# Side-chain swaps in a minibinder against a Rid family hydrolase

The target is a Rid family hydrolase from Rhodococcus hoagii.

Target sequence: MSVPVIPAGMEHVYLHWHIAPAVRAGNFVICSGVLGQHPDGTVPSDPAAQFVLAFENLERVLAAAGAVLAQVVELVTFHTDLEGDLGSFTTIKEQFIRQPYPAWTAVGVTRLGAGSIVPPRVEMKATAYLVDTPWPLSSTP

Starting binder sequence: RESPAERVERYLSRRFAPHGYNVRIIDFGEEDGYYEFIVIITDENGEDEEEFLFAIAAAELDKLER

Predicted starting complex, target first:
Amino acid sequence: MSVPVIPAGMEHVYLHWHIAPAVRAGNFVICSGVLGQHPDGTVPSDPAAQFVLAFENLERVLAAAGAVLAQVVELVTFHTDLEGDLGSFTTIKEQFIRQPYPAWTAVGVTRLGAGSIVPPRVEMKATAYLVDTPWPLSSTP
Amino acid sequence: RESPAERVERYLSRRFAPHGYNVRIIDFGEEDGYYEFIVIITDENGEDEEEFLFAIAAAELDKLER
Repeated sequence: MSVPVIPAGMEHVYLHWHIAPAVRAGNFVICSGVLGQHPDGTVPSDPAAQFVLAFENLERVLAAAGAVLAQVVELVTFHTDLEGDLGSFTTIKEQFIRQPYPAWTAVGVTRLGAGSIVPPRVEMKATAYLVDTPWPLSSTP
Repeated sequence: RESPAERVERYLSRRFAPHGYNVRIIDFGEEDGYYEFIVIITDENGEDEEEFLFAIAAAELDKLER
């Protein structure tokens, strides 16, 4: 019981690369990895701007799938310079990710993306759960 | 005038036809500022049916390329 979700403007990801931008599987939204890149594939040279853009891109994919960042229960981030970027990345992450906090794993990798003059520094893979409310819980019935 | 489903079906048909797919919208809804369309695609023989959801922000529907 799962269905691909294609946000407007991402048809080529599905048609050409055979990647679902997100999959809705029951109450879960499982996103493909998201880069801090503009629609034309360019990547901001300022790492902070890139990290902000990565969260904004993730937000757009989640919204298309019926979710918000507050519903993310697991976040995996891949970093080409984990040691050098973790401080600034964490600071920016706190601007987007509030309690209840997701499970988070950060991993160092050699390379992300391809073809960009400025190579991506981060890729984010999120899983959201649709029926839970964000902390603090206040919804009735 | 053109319904949201008719507009999306035309848009997706243009993008999917070069890949050998026929497109049909069988239902849609709006929630939290987004339209979600249930899309069925089939190959040129009307076989190999696949389903996916196409989602677009309600504010962007009128901007959808014709």

All structures and binding outcomes here are computed by a model, not measured.

## Trial 1: L53M, F54M

The binder's third strand takes L to M at position 53 and F to M at position 54. L53 rests on target V3 and V5 and pairs its backbone with P4 and I6, while F54 covers target A8 and E11. The swaps are predicted to weaken binding greatly. No reliable pose emerges; perhaps two flexible methionines define this surface poorly.

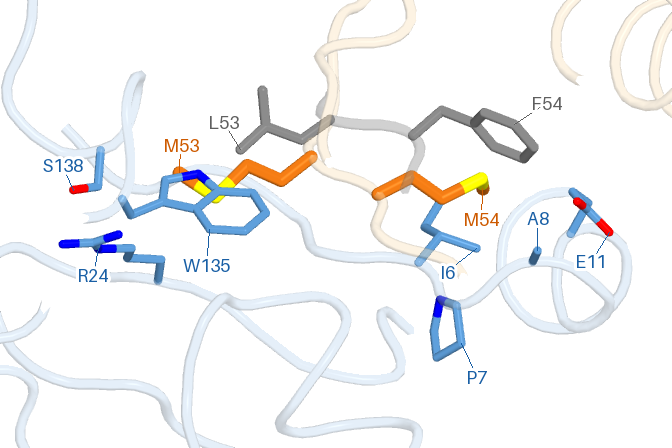
Methionines at binder positions 53 and 54 near target I6, A8 and E11, with old side chains gray, new ones orange and target residues blue. In every panel, a dashed line is a polar contact in that particular model; a bond that most other predictions lack is treated as absent in the text.

## Trial 2: F52W

F to W at position 52 enlarges a ring lying on target P4 and I6. The variant is far inferior by the score. W52 keeps both partners and binder F54 gains target I6, so the contacts do not explain the loss.

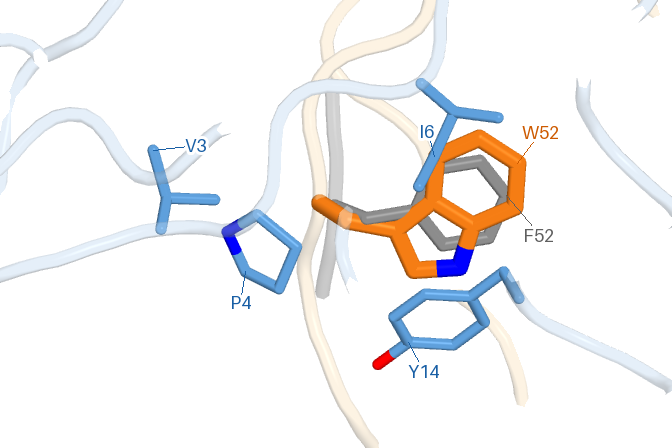
F to W at position 52, beside target P4, I6 and Y14.

## Trial 3: L12V, Y21Q, L53I, F54M

This trial combines L to V at position 12, Y to Q at 21, L to I at 53 and F to M at 54. L12 grazes target E11, Y21 touches target L15, and the strand pair covers target V3, V5, A8 and E11. The set is expected to hurt badly. The model cannot place the binder with confidence, and no single swap can be blamed.

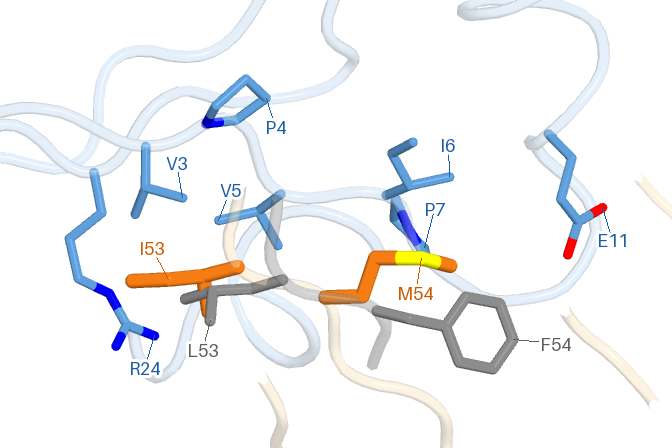
Binder swaps to I53 and M54, laid onto the earlier pose near target V3, V5 and E11.

## Trial 4: H19Y

In the first helix, H to Y at position 19 changes a residue leaning on target L15. This is predicted to improve binding, and the variant becomes the current lead. Y19 still meets L15, and its larger ring may cover the leucine better. Elsewhere, binder D27, E36 and I38 gain contact with target W135.

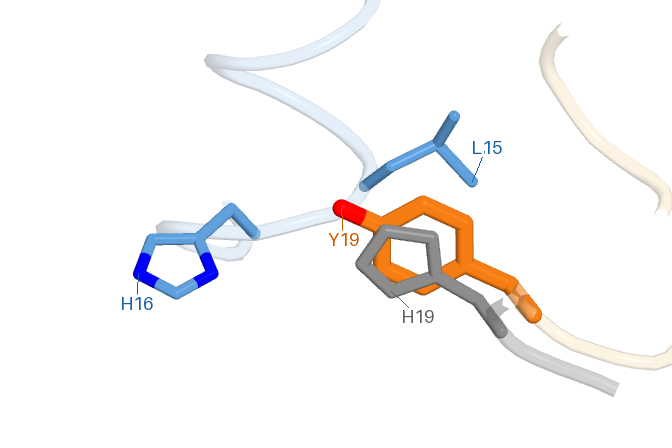
H to Y at position 19, beside target L15 and H16.

## Trial 5: F16M, E51Y

F to M at position 16 replaces a ring on target E11 and L15, and E to Y at position 51 replaces a residue skimming target V3 and P4. The pair is predicted to be deleterious. Y51 settles on V3, but M16 keeps only L15 and binder E50 stops packing against target Y14. Those losses may outweigh the gain.

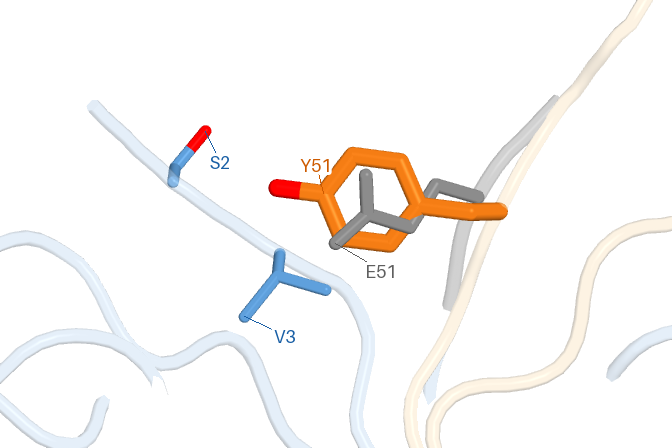
E to Y at position 51, beside target S2 and V3.

## Trial 6: F54L

F to L at position 54 alters only the residue covering target A8 and E11. The swap is predicted to impair binding severely. L54 retains A8 but loses E11, suggesting that this position needs the ring's reach as well as its hydrophobicity.

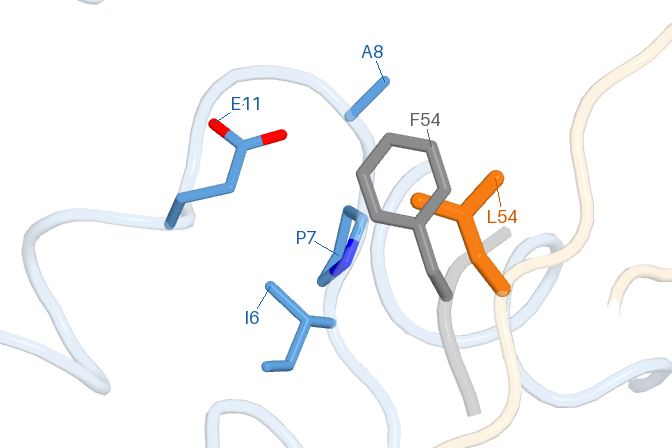
F to L at position 54, near target A8 and E11.

## Trial 7: E36R, L53I

The swaps are E to R at position 36 and L to I at position 53. E36, on the second strand, forms a salt bridge with target R24 and touches W135; L53 contacts target V3, V5 and P136. Superior by the score, this variant becomes the current lead.

R36 trades the salt bridge for hydrogen bonds to the backbone of target A63 and A64, plausibly satisfying exposed carbonyls at a helix end. I53 keeps the backbone pairing and touches target V3, V5 and W135, while binder D27 and I38 leave W135. Isoleucine's beta branching suits a strand, so either swap could be responsible.

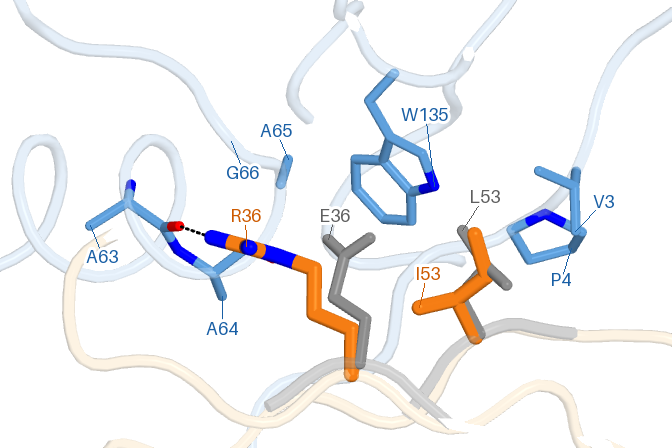
Binder swaps to I53 and R36, near target V3, A63, A64 and W135.

## Trial 8: E50D

E to D at position 50 shortens a side chain that touches and hydrogen bonds to target Y14. The change is predicted to be neutral and is not kept. D50 has no lasting target contact, and binder I53 slips off target W135, so both interactions appear dispensable.

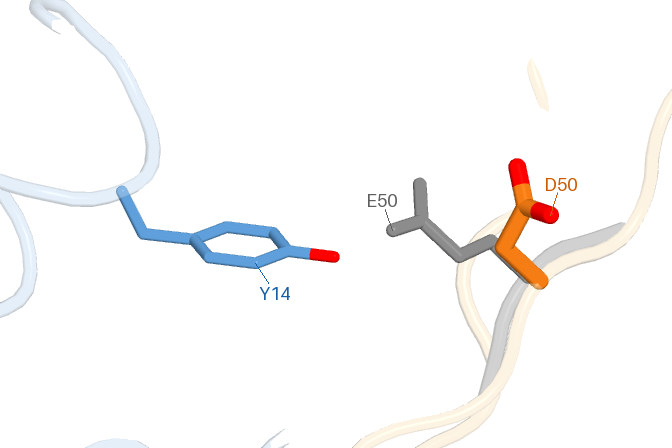
E to D at position 50, beside target Y14.

## Trial 9: V8A, G29R, D48N, E49P

The binder takes V to A at position 8, G to R at 29, D to N at 48 and E to P at 49. None of the old residues steadily contacts the target. The set is predicted to strengthen binding and gives the current lead.

Of the four, only R29 reaches the target, lying against W135. Binder D27 and I38 return to that tryptophan as I53 leaves it, and E50 loses its hydrogen bond to target Y14. Arginine against an indole is often favorable, although the other swaps could contribute through the fold.

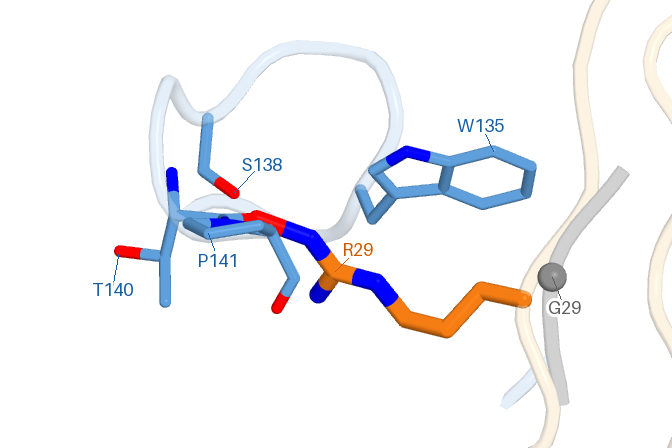
G to R at position 29, near target W135 and S138.

## Trial 10: R36F, I53R

R to F at position 36 replaces the hydrogen bond donor to target A63 and A64. I to R at position 53 replaces a residue now sitting among target V3, V5, R24 and P136. Binding is predicted to weaken sharply. F36 touches target A64 and G66 without hydrogen bonding, and binder positions 27, 36 and 38 all lose target W135. R53 loses R24 and P136, possibly because the two arginines repel.

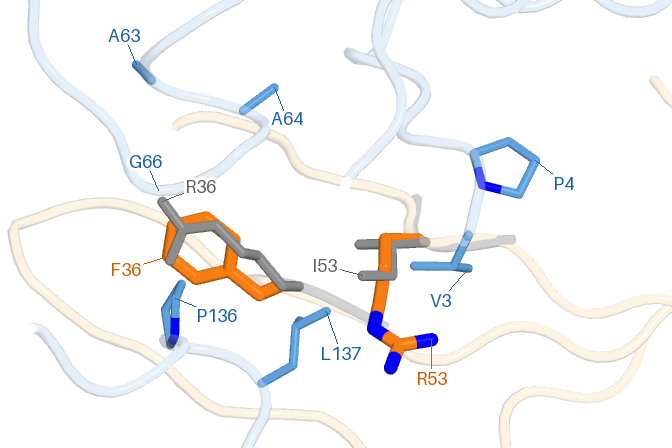
Binder swaps to R53 and F36, near target V3, A64, G66 and P136.

## Trial 11: F28V, I38L, F52I, I53V

Here F to V at position 28 joins I to L at 38, F to I at 52 and I to V at 53. F28 brushes target W135, I38 meets target W135 and P136, F52 covers target P4 and I6, and I53 contacts target V3, V5, R24 and P136.

Predicted binding is about the same, so the current lead stays. L38 keeps P136, I52 adds target Y14, V53 gives up only R24, and binder D27 hydrogen bonds to W135. These hydrophobic replacements seem tolerated, though gains and losses may cancel.

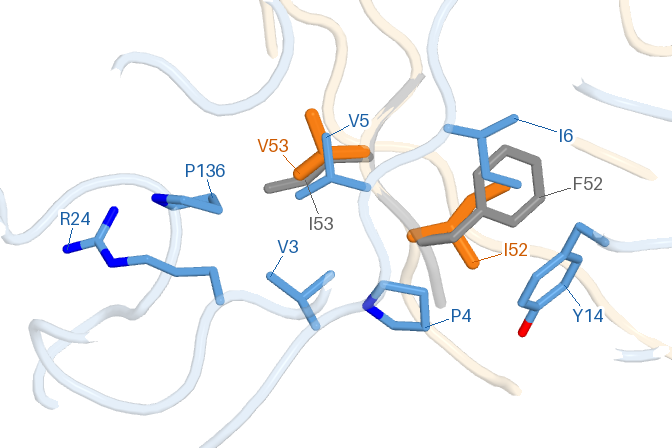
Binder swaps to V53 and I52, near target V3, P4, V5 and I6.

## Trial 12: R15V, D27E, I53V, F54N

The swaps are R to V at position 15, D to E at 27, I to V at 53 and F to N at 54. R15 skims target E11, H12 and L15, D27 touches target W135, and I53 and F54 span target V3, V5, R24, P136, A8 and E11.

The combination is predicted to be strongly deleterious. V15 meets E11, but E27 leaves the target and the V53 side chain keeps only V5. N54 hydrogen bonds to target E11 and the I6 backbone, which probably fails to repay the lost packing.

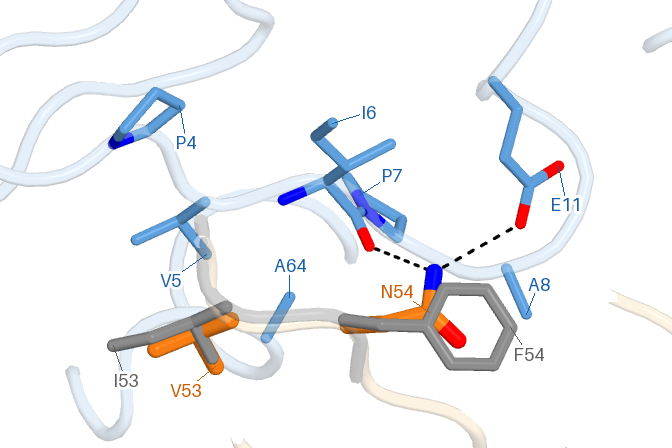
Binder swaps to V53 and N54, near target V5, I6 and E11.

## Trial 13: Y11M, F52I

Y to M at position 11 replaces a binder ring that touches and hydrogen bonds to target E11, and F to I at position 52 replaces the ring on target P4 and I6. Together they are expected to hurt. M11 hardly reaches E11, whereas I52 keeps its partners and adds target Y14. Since I52 appeared in a neutral variant, losing the tyrosine is the likelier cause.

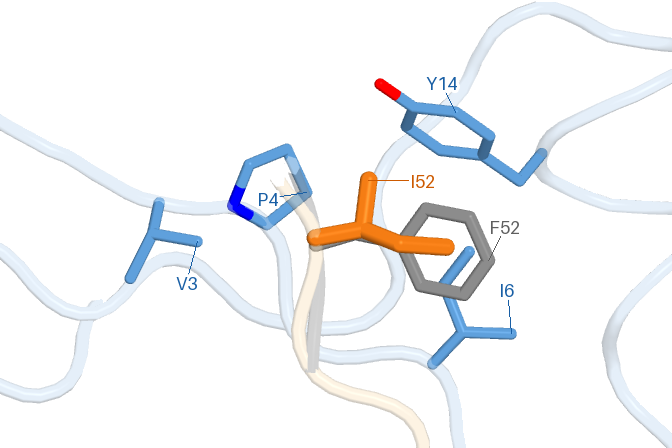
F to I at position 52, beside target P4, I6 and Y14.

## Trial 14: R36Y

R to Y at position 36 changes the residue that touches target W135 and bonds to the A63 and A64 backbone. The result is inferior by the score. Y36 lies against target A64, G66 and W135 but hydrogen bonds only to A63, and binder Y34 loses A64. One hydroxyl apparently cannot replace arginine's several donors.

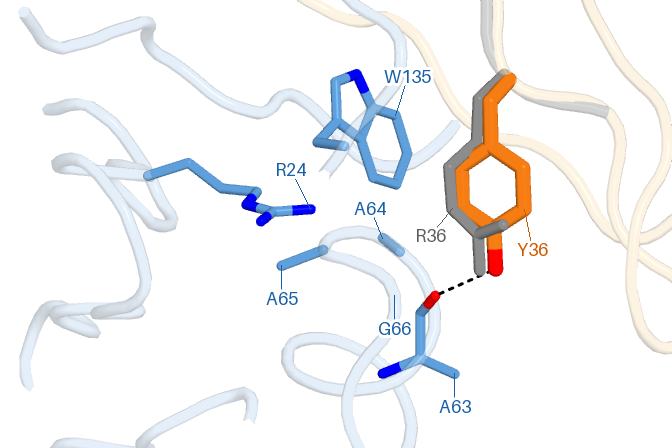
R to Y at position 36, near target A63, A64, G66 and W135.

## Trial 15: F52Q

F to Q at position 52 puts an amide where the ring covers target P4 and I6. This is predicted to impair binding. Q52 keeps P4 and hydrogen bonds to target Y14 but loses I6, suggesting that nonpolar coverage matters more here.

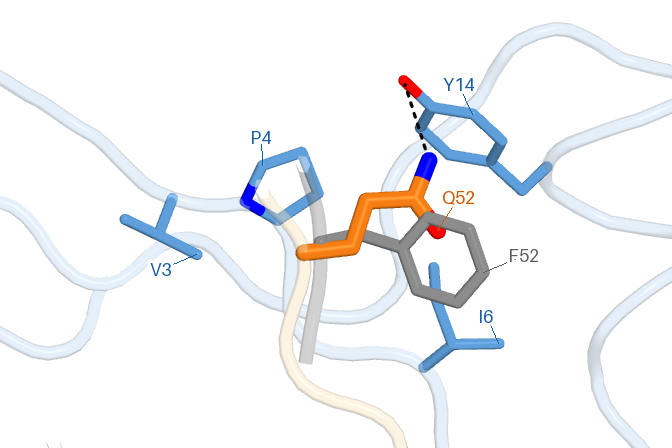
F to Q at position 52, beside target P4, I6 and Y14.

## Trial 16: F54W, I56F

F to W at position 54 and I to F at position 56 enlarge two residues on target A8, the first also touching E11. The pair is predicted to weaken binding. W54 contacts target I6 and A8 and hydrogen bonds to E11, but F56 only grazes A8 and binder Y34 loses target A64. The added bulk may fit poorly.

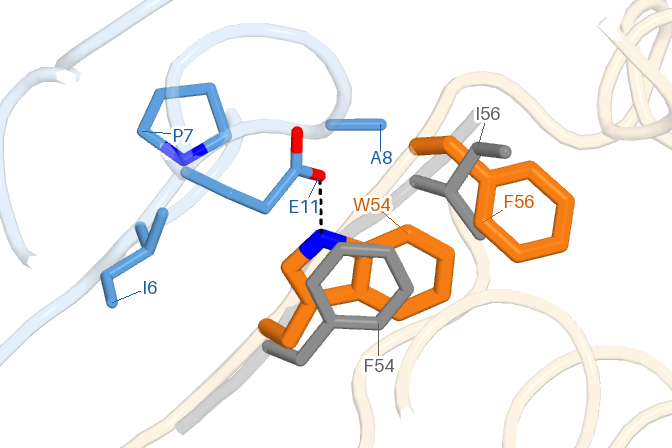
Binder swaps to W54 and F56, near target I6, A8 and E11.

## Trial 17: Y19F, I53Y, F54L, A55D

This trial makes Y to F at position 19, I to Y at 53, F to L at 54 and A to D at 55. Y19 rests on target L15, and I53 and F54 line the target's strand and adjoining residues. A55 touches target A64 and pairs its backbone with I6 and A8.

The variant is far inferior by the score and has no trustworthy pose. Leucine at 54 was already costly alone, and burying an aspartate against A64 may add to the penalty.

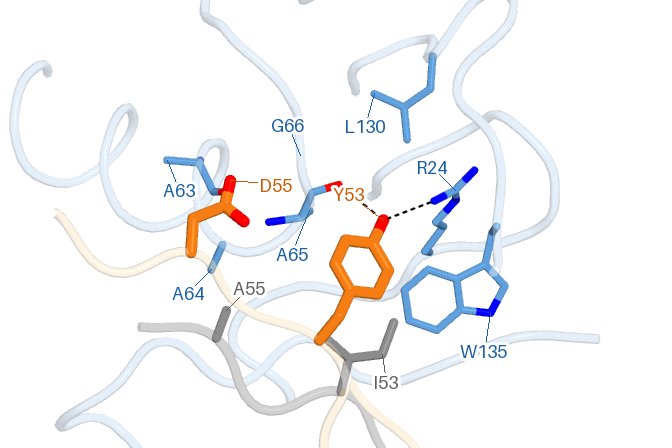
Binder swaps to Y53 and D55, near target R24, A64 and W135.

## Trial 18: F28I, F54H

F to I at position 28 changes a residue brushing target W135, and F to H at position 54 changes the ring on target A8 and E11. The swaps are expected to hurt. I28 stays peripheral, while H54 keeps A8 and exchanges packing against E11 for a hydrogen bond, probably a poor trade.

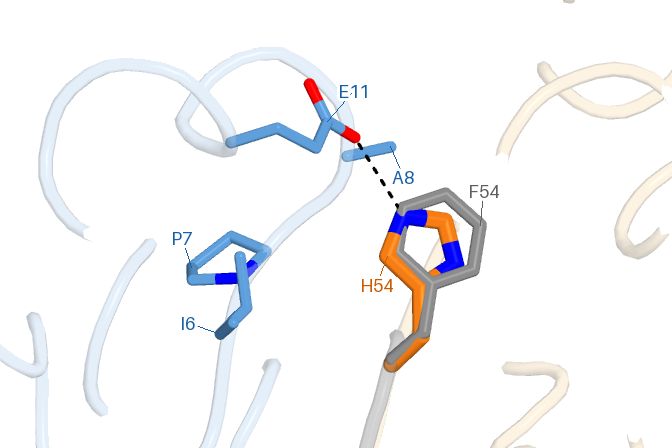
F to H at position 54, near target A8 and E11.

## The final design

The best design comes from trial 9 and carries the swaps of trials 4, 7 and 9. It is predicted to bind far better than the start, with a confidently modelled interface.

Final binder sequence: RESPAERAERYLSRRFAPYGYNVRIIDFREEDGYYRFIVIITDENGENPEEFIFAIAAAELDKLER

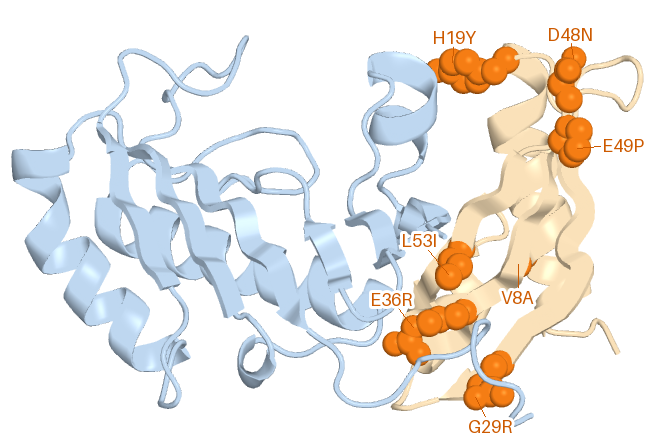
The final complex, with the target pale blue, the binder pale orange and side chains changed from the start as orange spheres.

## What this target wants from a binder

The predictions favor a binder strand whose positions 53 and 55 pair with the backbone of target P4, I6 and A8, and whose side chains are nonpolar. Phenylalanine is preferred at 54, where every variant carrying a replacement fares worse. Position 52 suits phenylalanine, or perhaps isoleucine, and 53 suits a branched aliphatic residue.

On one flank, the favored binder sets Y11, F16, Y19 and Y21 against the target helix bearing E11 and L15. On the other, binder R36 donates hydrogen bonds to the backbone of target A63 and A64, and joins binder D27, R29 and I38 around target W135.

The predictions argue against tryptophan or glutamine at 52, aromatic rings at 36, and giving up strand packing for side-chain hydrogen bonds. Charged or bulky residues at 53 and aspartate at 55 also look unfavorable, though these appear only alongside other swaps.